Side-chain changes in a minibinder against cyclopentanol dehydrogenase

The target was cyclopentanol dehydrogenase from Bacteroidota.

Target sequence: MKRFENKVAFITGGNSGIGKAVAVLMAREGAKIVIADLKENKETLEEVLKEGTDVRFIACDVSNHEEVEKAVNETVKAFGSLDVAVNNAGIVDASPVHEKSVEEWQKVININLSGVFYGMKYQIAQMRKQETGGAVINMGSIMSQVAEFGIASYASSKHGLVGLTKVAALENGTNNIRVNAIGPGYIETPLLMDNAAQSAEYRSYMESKHAMKRLGKPEEIAKAVLFLASEDASFCTGAYLPVDGGYLIQ

Starting binder sequence: SLDNLSPEEERALGRMSFIVNEMAGGQAQSRFKADPELRQELIDKTRSYLERHSPRIAKLFDAILR

Backbone model:
């Protein structure tokens, strides 16, 4: 039951949502947790600590490669290794291609794609120093495979990180380092739960896009991350795993 | 209600749906909580598009964000 005993997990965007669910669930299975995010979230740190393990917050803007390098180095300094890396920080855009400013394009690419590259660069360099290697999980999207109006930068970044995942996995196959991506579908949000009456038709619309006719829970995505990070996935590398309630197969 | 949506209104709903989901609970929630100016910029761009294409989808967007 303690698949991550004595393991150190580095999670970008770990303060809330899917990233927080990963942090909590990995801590429950024995991992020491580093949350790399823009600002400290004491509630999240307390929730991780309740699982009976250690947690550290490190301020890190993933679009800044020097901050990513520093965060990786501080992780090793604090806990002695970096065994699991989850590149989860991201943003979304909202403009049609012909109306999208260069600045909006660049900001999304810098966070969602370059930030994953910076993460992998320093995480893999560290894992290659370790006899135990490690596992890298990149948070993709159903938009790694398909598209939606207004998200050209987001979709491009999510398509691109699948390529990064494949190349990194190929290069490190003999170093005990696995690199995989996850493609979440639509996820339950506090916004929907708190506004259930006003959001009923909207929720029904979102649910209808999935074969399972429901939204996923952050924990369901996080459990897939834990699987890919664990020895149970020892022959999984270079993969893109949809966790999408059947969204993509329709 | 969302009855009898035109194709333009269906596209507006699809666009709204993905953006709201990512902003409010998906991968992007953490970043948008930490950067309220970026969050507001996304909301404003989305609302502007919705207002041009479907007043009733724009109203739904406002109600969900309330």
């Amino acid at each position: 039951m303690k698949r991550f005993e004595n393991k150190v997990a580095f999670i970008t965007g770990g303060n809330s949502g899917i990233g927080k669910a990963v942090a909590v669930l990995m801590a429950r299975e024995g991992a020491k947790i580093v949350i790399a995010d823009l600002k400290e979230n004491k509630e999240t740190l307390e929730e991780v600590l309740k699982e009976g393990t250690d947690v550290r917050f490190i301020a890190c803007d993933v679009s800044n490669h020097e901050e990513v390098e520093k965060a990786v180095n501080e992780t090793v300094k604090a806990f002695g290794s970096l065994d699991v890396a989850v590149n989860n920080a991201g943003i979304v855009d909202a403009s049609p291609v012909h109306e999208k400013s260069v600045e909006e394009w660049q900001k999304v690419i810098n966070i969602n794609l370059s930030g994953v590259f910076y993460g992998m660069k320093y995480q893999i360099a560290q894992m290659r120093k370790q006899e135990t290697g490690g596992a890298v999980i990149n948070m993709g999207s159903i938009m790694s495979q398909v598209a939606e109006f207004g998200i050209a930068s987001y979709a491009s970044s999510k398509h691109g990180l699948v390529g990064l995942t494949k190349v990194a996995a190929l290069e490190n196959g003999t170093n005990n380092i696995r690199v995989n991506a996850i493609g979440p579908g639509y996820i339950e949000t506090p916004l929907l739960m708190d506004n259930a009456a006003q959001s009923a038709e909207y929720r029904s619309y979102m649910e209808s896009k999935h074969a399972m006719k429901r939204l996923g829970k952050p924990e369901e995505i996080a459990k897939a991350v834990l699987f890919l990070a664990s020895e149970d996935a020892s022959f999984c590398t270079g993969a893109y795993l949809p966790v999408d309630g059947g969204y993509l197969i329709q | 209600s969302l009855d009898n949506l035109s194709p333009e209104e269906e596209r507006a709903l699809g666009r709204m749906s993905f953006i709201v989901n990512e902003m409010a609970g998906g991968q992007a929630q953490s970043r948008f909580k930490a950067d309220p100016e970026l969050r507001q910029e996304l909301i404003d761009k989305t609302r502007s598009y919705l207002e041009r294409h479907s007043p009733r989808i724009a109203k739904l967007f406002d109600a969900i964000l309330r």

All structures and binding outcomes described here were computed predictions rather than measurements.

Against the target, the V20L form was predicted to perform on a par with the running best, then the starting design. Valine and leucine in the binder's first helix both lay against target Tyr202, so the extra carbon apparently added little. Valine stayed.

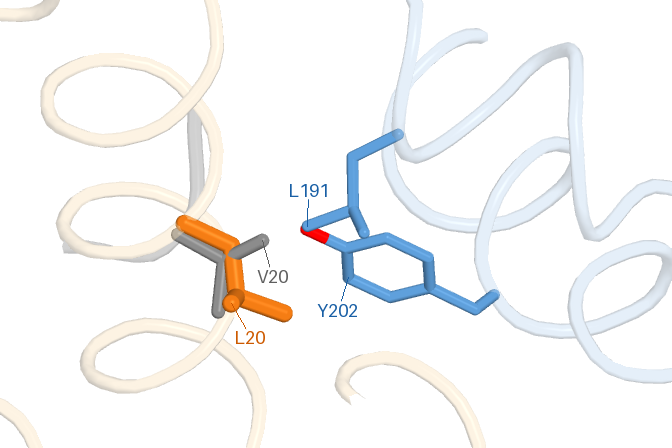
V20L beside target Leu191 and Tyr202, with the old side chain gray, the new one orange and target residues blue. Throughout, dashed lines are the polar contacts of just the one model drawn; the text follows the consensus of the predictions, so the two can differ.

The predicted affinity of the I19R variant came out behind the running best. Arginine kept this first-helix position's contact with target Ala94 and added hydrogen bonds to the target backbone at Asp93, Feature149 and Gly150. These may not have repaid the cost of partly burying a charge.

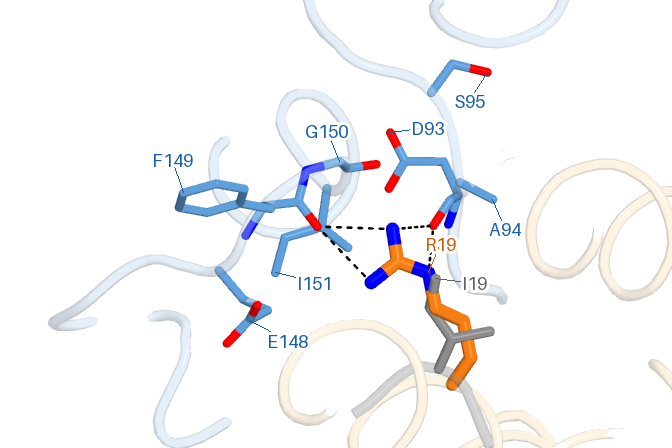
I19R with target Asp93, Ala94, Phe149 and Gly150.

The next candidate, E22V, was modelled as a tighter binder than the running best and was carried forward. In the first helix, valine retained glutamate's contacts with target Val92 and Tyr154 but gave up the hydrogen bond to that tyrosine, which bonded to binder Gln27 instead. A nonpolar group probably suited this site better than a carboxylate.

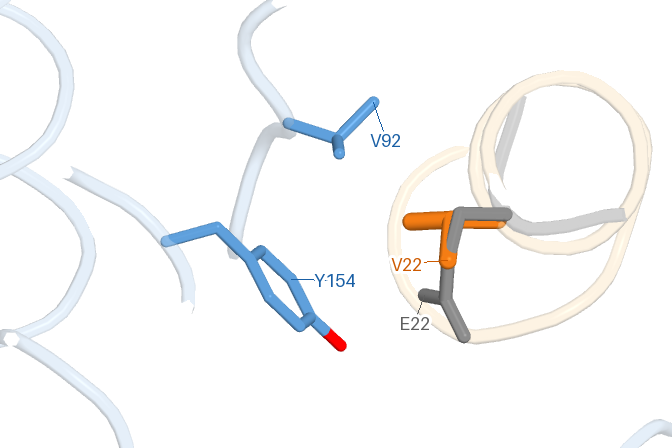
E22V with target Val92 and Tyr154.

The I19V variant was a weaker predicted binder than the running best. Isoleucine had reached target Ala94 and Ile151, whereas valine only grazed target Asp93. Together with the arginine result, this suggested a need for both nonpolar character and sufficient length.

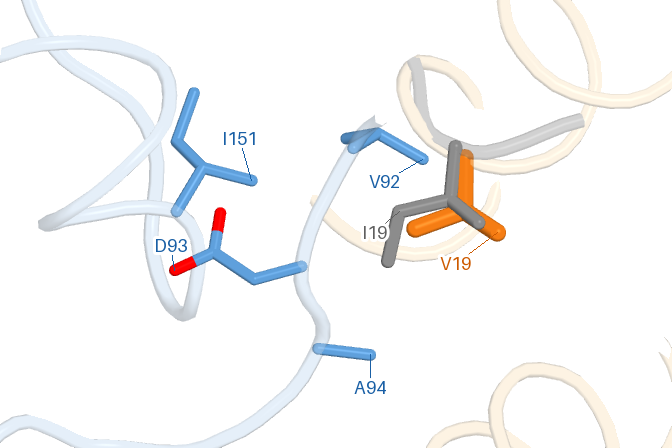
I19V with target Asp93, Ala94 and Ile151.

With L13I+A24V+A28H, the complex was expected to be less stable than that of the running best. In the first helix, Ile13 still met target Tyr205, and Val24 added contacts with target Thr189 and Leu192. In the second, His28 hydrogen-bonded to target Tyr154, while binder Gln27 lost its bonds to target Tyr154 and Lys158. Histidine may have disrupted that polar network, although no change was tested alone.

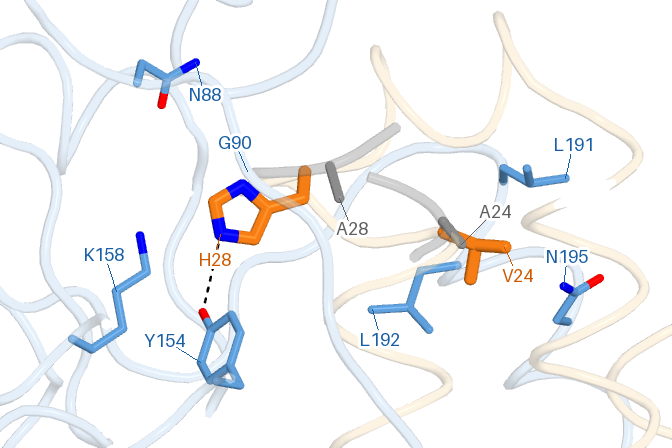
A24V+A28H with target Gly90, Tyr154, Leu191 and Leu192.

The F18M form performed worse than the running best in the predictions. Phenylalanine projected from the first helix among target Ile142, Met143, Ile151, Tyr154 and Tyr186. Methionine lost Ile142 and Tyr186, suggesting that a flexible chain filled this hydrophobic pocket less well than a ring.

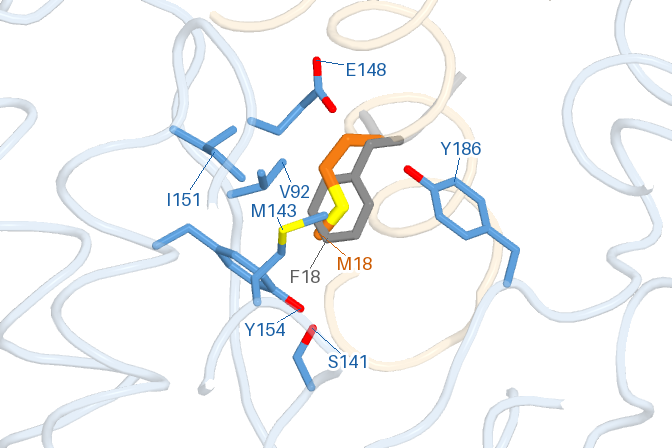
F18M with target Met143, Ile151, Tyr154 and Tyr186.

The computed affinity of R11F fell behind that of the running best. Both side chains rested on target Phe149 from the first helix, and the contacts did not explain the decline.

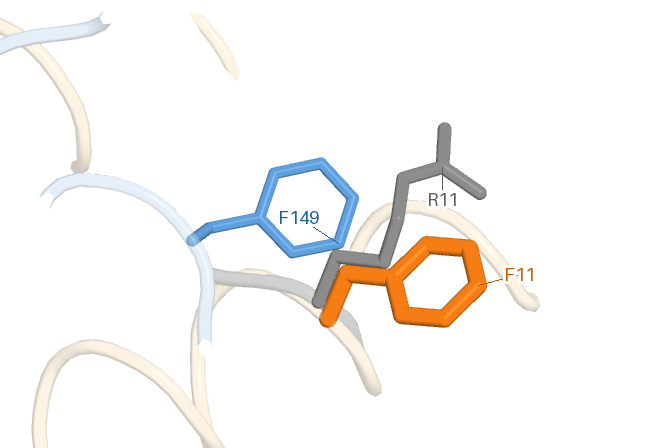
R11F with target Phe149.

Evaluation of G25F gave a tighter predicted binder than the running best, and the change was kept. At the end of the first helix, glycine had made only marginal contact, whereas phenylalanine settled against target Ile187, Thr189, Pro190 and Leu192. Covering this loop probably outweighed the contacts that binder Ala24 and Ile64 lost with target Leu191.

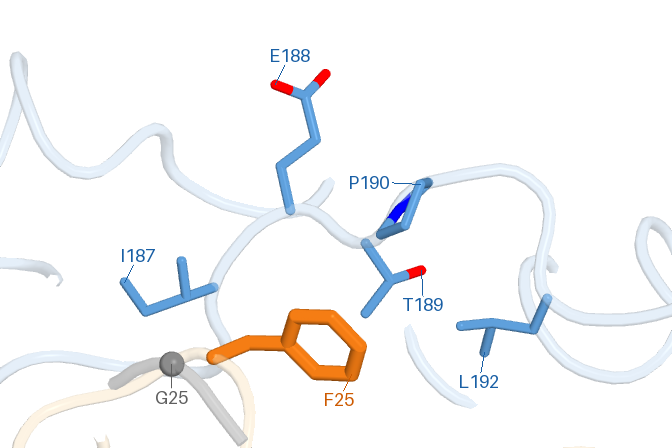
G25F with target Ile187, Thr189, Pro190 and Leu192.

The F18L+A28M+K45L variant was predicted to be a far weaker binder than the running best. Binder Leu18 lost target Ile142, Tyr154 and Tyr186, and third-helix Leu45 traded a salt bridge with target Glu104 for contact with target Ala94. Binder Met28 stayed against target Ile91 and added a backbone hydrogen bond to target Gly90. Losing the ring plausibly contributed, given F18M, but the effects could not be separated.

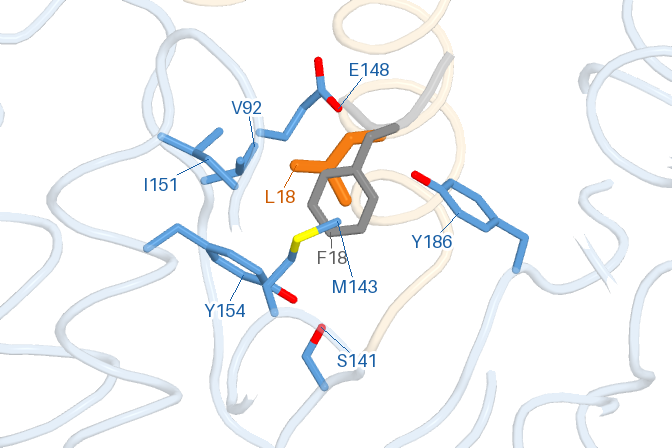
F18L with target Met143, Glu148, Ile151, Tyr154 and Tyr186.

When the binder acquired R31Y, the modelled complex was far less stable than with the running best. This second-helix position remained against target Leu38, Ile91 and Ile111, but its salt bridge with target Asp61 gave way to hydrogen bonds with that residue and the neighbouring Val62 backbone. The hydroxyl may have fitted awkwardly despite those bonds, and binder Phe18 and Ile19 also lost contacts.

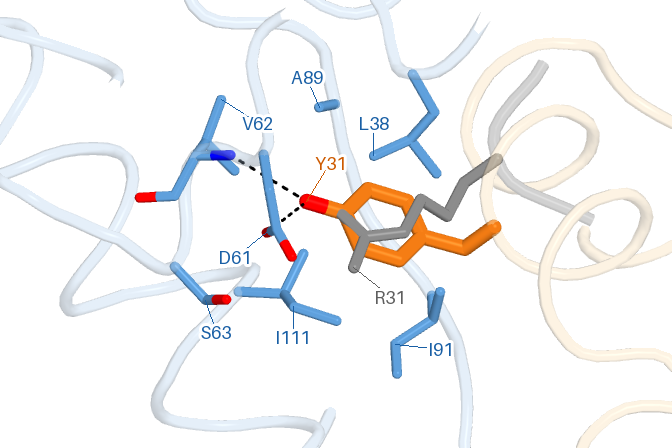
R31Y with target Leu38, Asp61, Val62, Ile91 and Ile111.

Against the target, F32R was predicted to perform far worse than the running best. Phenylalanine in the second helix had covered target Ile91 and Val92, a nonpolar patch presumably ill suited to a charge. The variant could not be placed reliably, so its contacts were unknown.

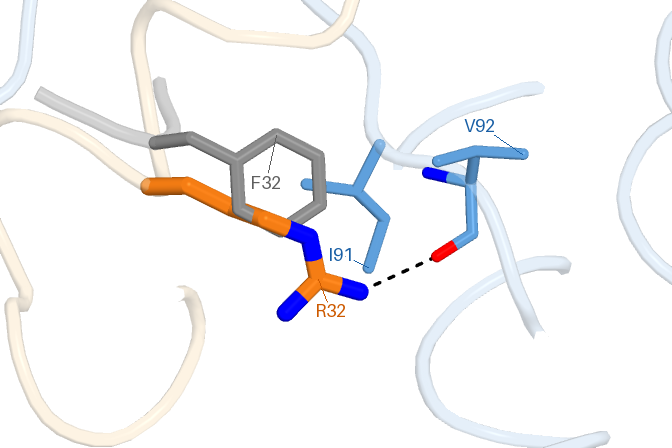
F32R with target Ile91 and Val92.

The predicted affinity of L2M+A28W came out far behind the running best. Near the binder's amino terminus, Leu2 had contacted target Glu201, while binder Ala28 sat against target Ile91. No dependable arrangement emerged for the variant. Crowding by tryptophan was a plausible cause, although the methionine could not be excluded.

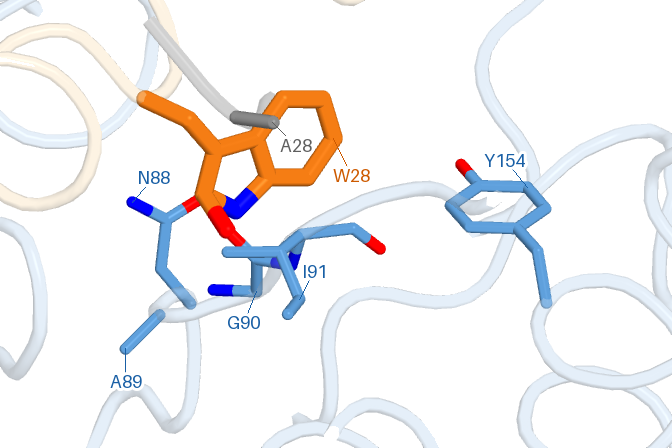
A28W with target Gly90, Ile91 and Tyr154.

The Q29Y candidate was modelled as a far looser binder than the running best. Glutamine in the second helix had hydrogen-bonded to target Ser16 and the backbone of target Gly17. Tyrosine still touched the serine but made neither bond, suggesting that this loop preferred a slender amide to a bulky ring.

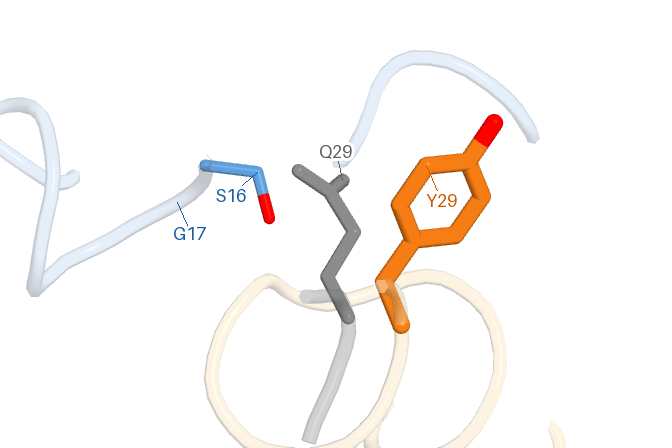
Q29Y with target Ser16 and Gly17.

The R15F+R52Y variant was a stronger predicted binder than the running best, and both changes were retained. In the first helix, Phe15 replaced a hydrogen bond to the backbone of target Ala94 with packing against that residue, while remaining on target Phe149 and Gly150. In the third, Tyr52 gave up a salt bridge with target Glu99 and found no lasting partner. The contacts pointed to the phenylalanine's nonpolar fit, but neither change was isolated.

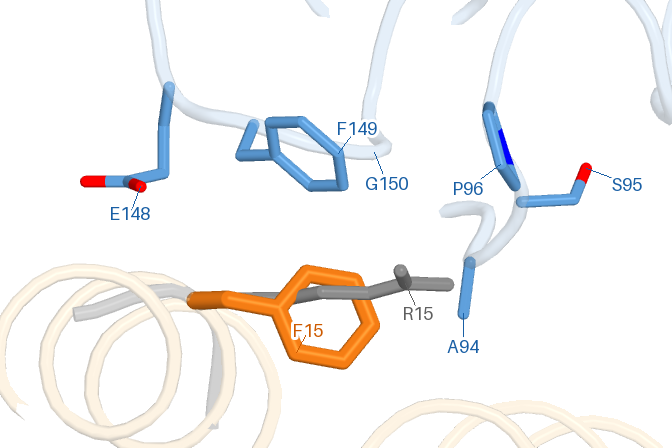
R15F with target Ala94, Glu148, Phe149 and Gly150.

With V22G, the complex was expected to be far less stable than that of the running best. Glycine lost target Tyr154 and scarcely reached target Val92. Removing the side chain probably left a cavity and may also have loosened the binder's first helix.

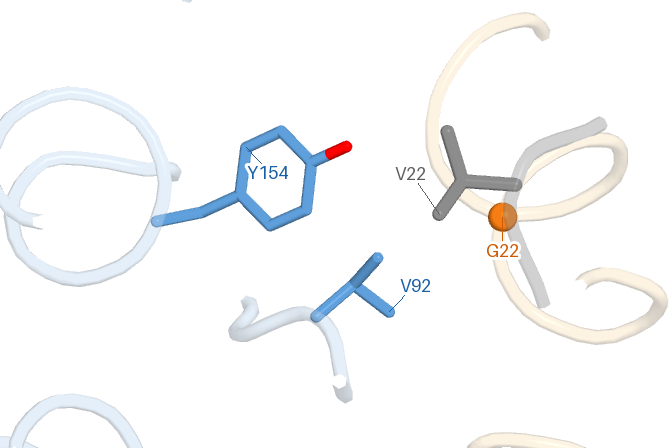
V22G with target Val92 and Tyr154.

The Q27E+R31W+T46V form was predicted to perform better than the running best, and all three changes were kept. In the loop after the first helix, Glu27 turned a hydrogen bond with target Lys158 into a salt bridge and preserved the bond to target Tyr154. Binder Trp31 lost the salt bridge with target Asp61 but lay against it, adding target Val62 and Ala89 to arginine's nonpolar contacts. Third-helix Val46, like threonine, only brushed target Ala94. Charge pairing and fuller packing may both have helped, though their shares were unknown. A positive charge at position 31 was evidently dispensable here, so its loss alone seemed unlikely to explain R31Y.

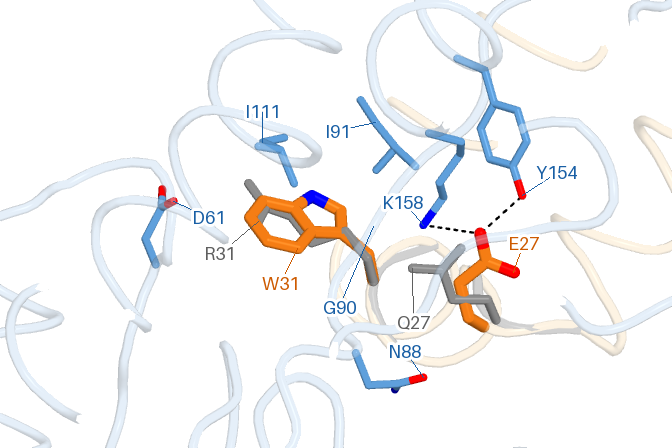
Q27E+R31W with target Asp61, Ile91, Ile111, Tyr154 and Lys158.

This candidate was the overall best, carrying R15F+E22V+G25F+Q27E+R31W+T46V+R52Y. It was predicted to bind far better than the starting design, with a confidently modelled interface.

Final binder sequence: SLDNLSPEEERALGFMSFIVNVMAFGEAQSWFKADPELRQELIDKVRSYLEYHSPRIAKLFDAILR

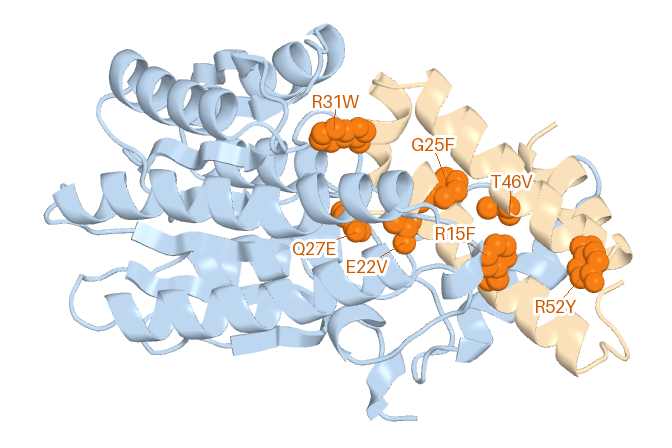
The final complex, with the target pale blue, the binder pale orange and side chains that differ from the start as orange spheres.

Overall, the predictions favored an interface carried by the binder's first two helices and their connecting loop. The first helix did best with nonpolar side chains of suitable size: an aromatic Phe18 in the pocket around target Ile151 and Tyr186, Ile19 long enough to reach target Ala94, a compact Val22 against target Val92 and Tyr154, and Phe25 over the loop around target Pro190. The second was best served by an amide at Gln29, facing target Ser16, and a hydrophobic Phe32 on target Ile91 and Val92. Binder Phe15 near target Phe149, an acidic Glu27 beside target Lys158 and a broad Trp31 near target Ile111 were also favored, though only within combined changes.

The predictions disfavored shrinking the nonpolar side chains at binder positions 18, 19 and 22, and placing arginine at 19 or 32, tyrosine at 29 or 31, or phenylalanine at 11. Alanine appeared the safer choice at 28, although larger residues were tried only alongside other changes. Added hydrogen bonds did not by themselves improve predicted binding, which seemed to depend more on matching each side chain's shape and polarity to its site.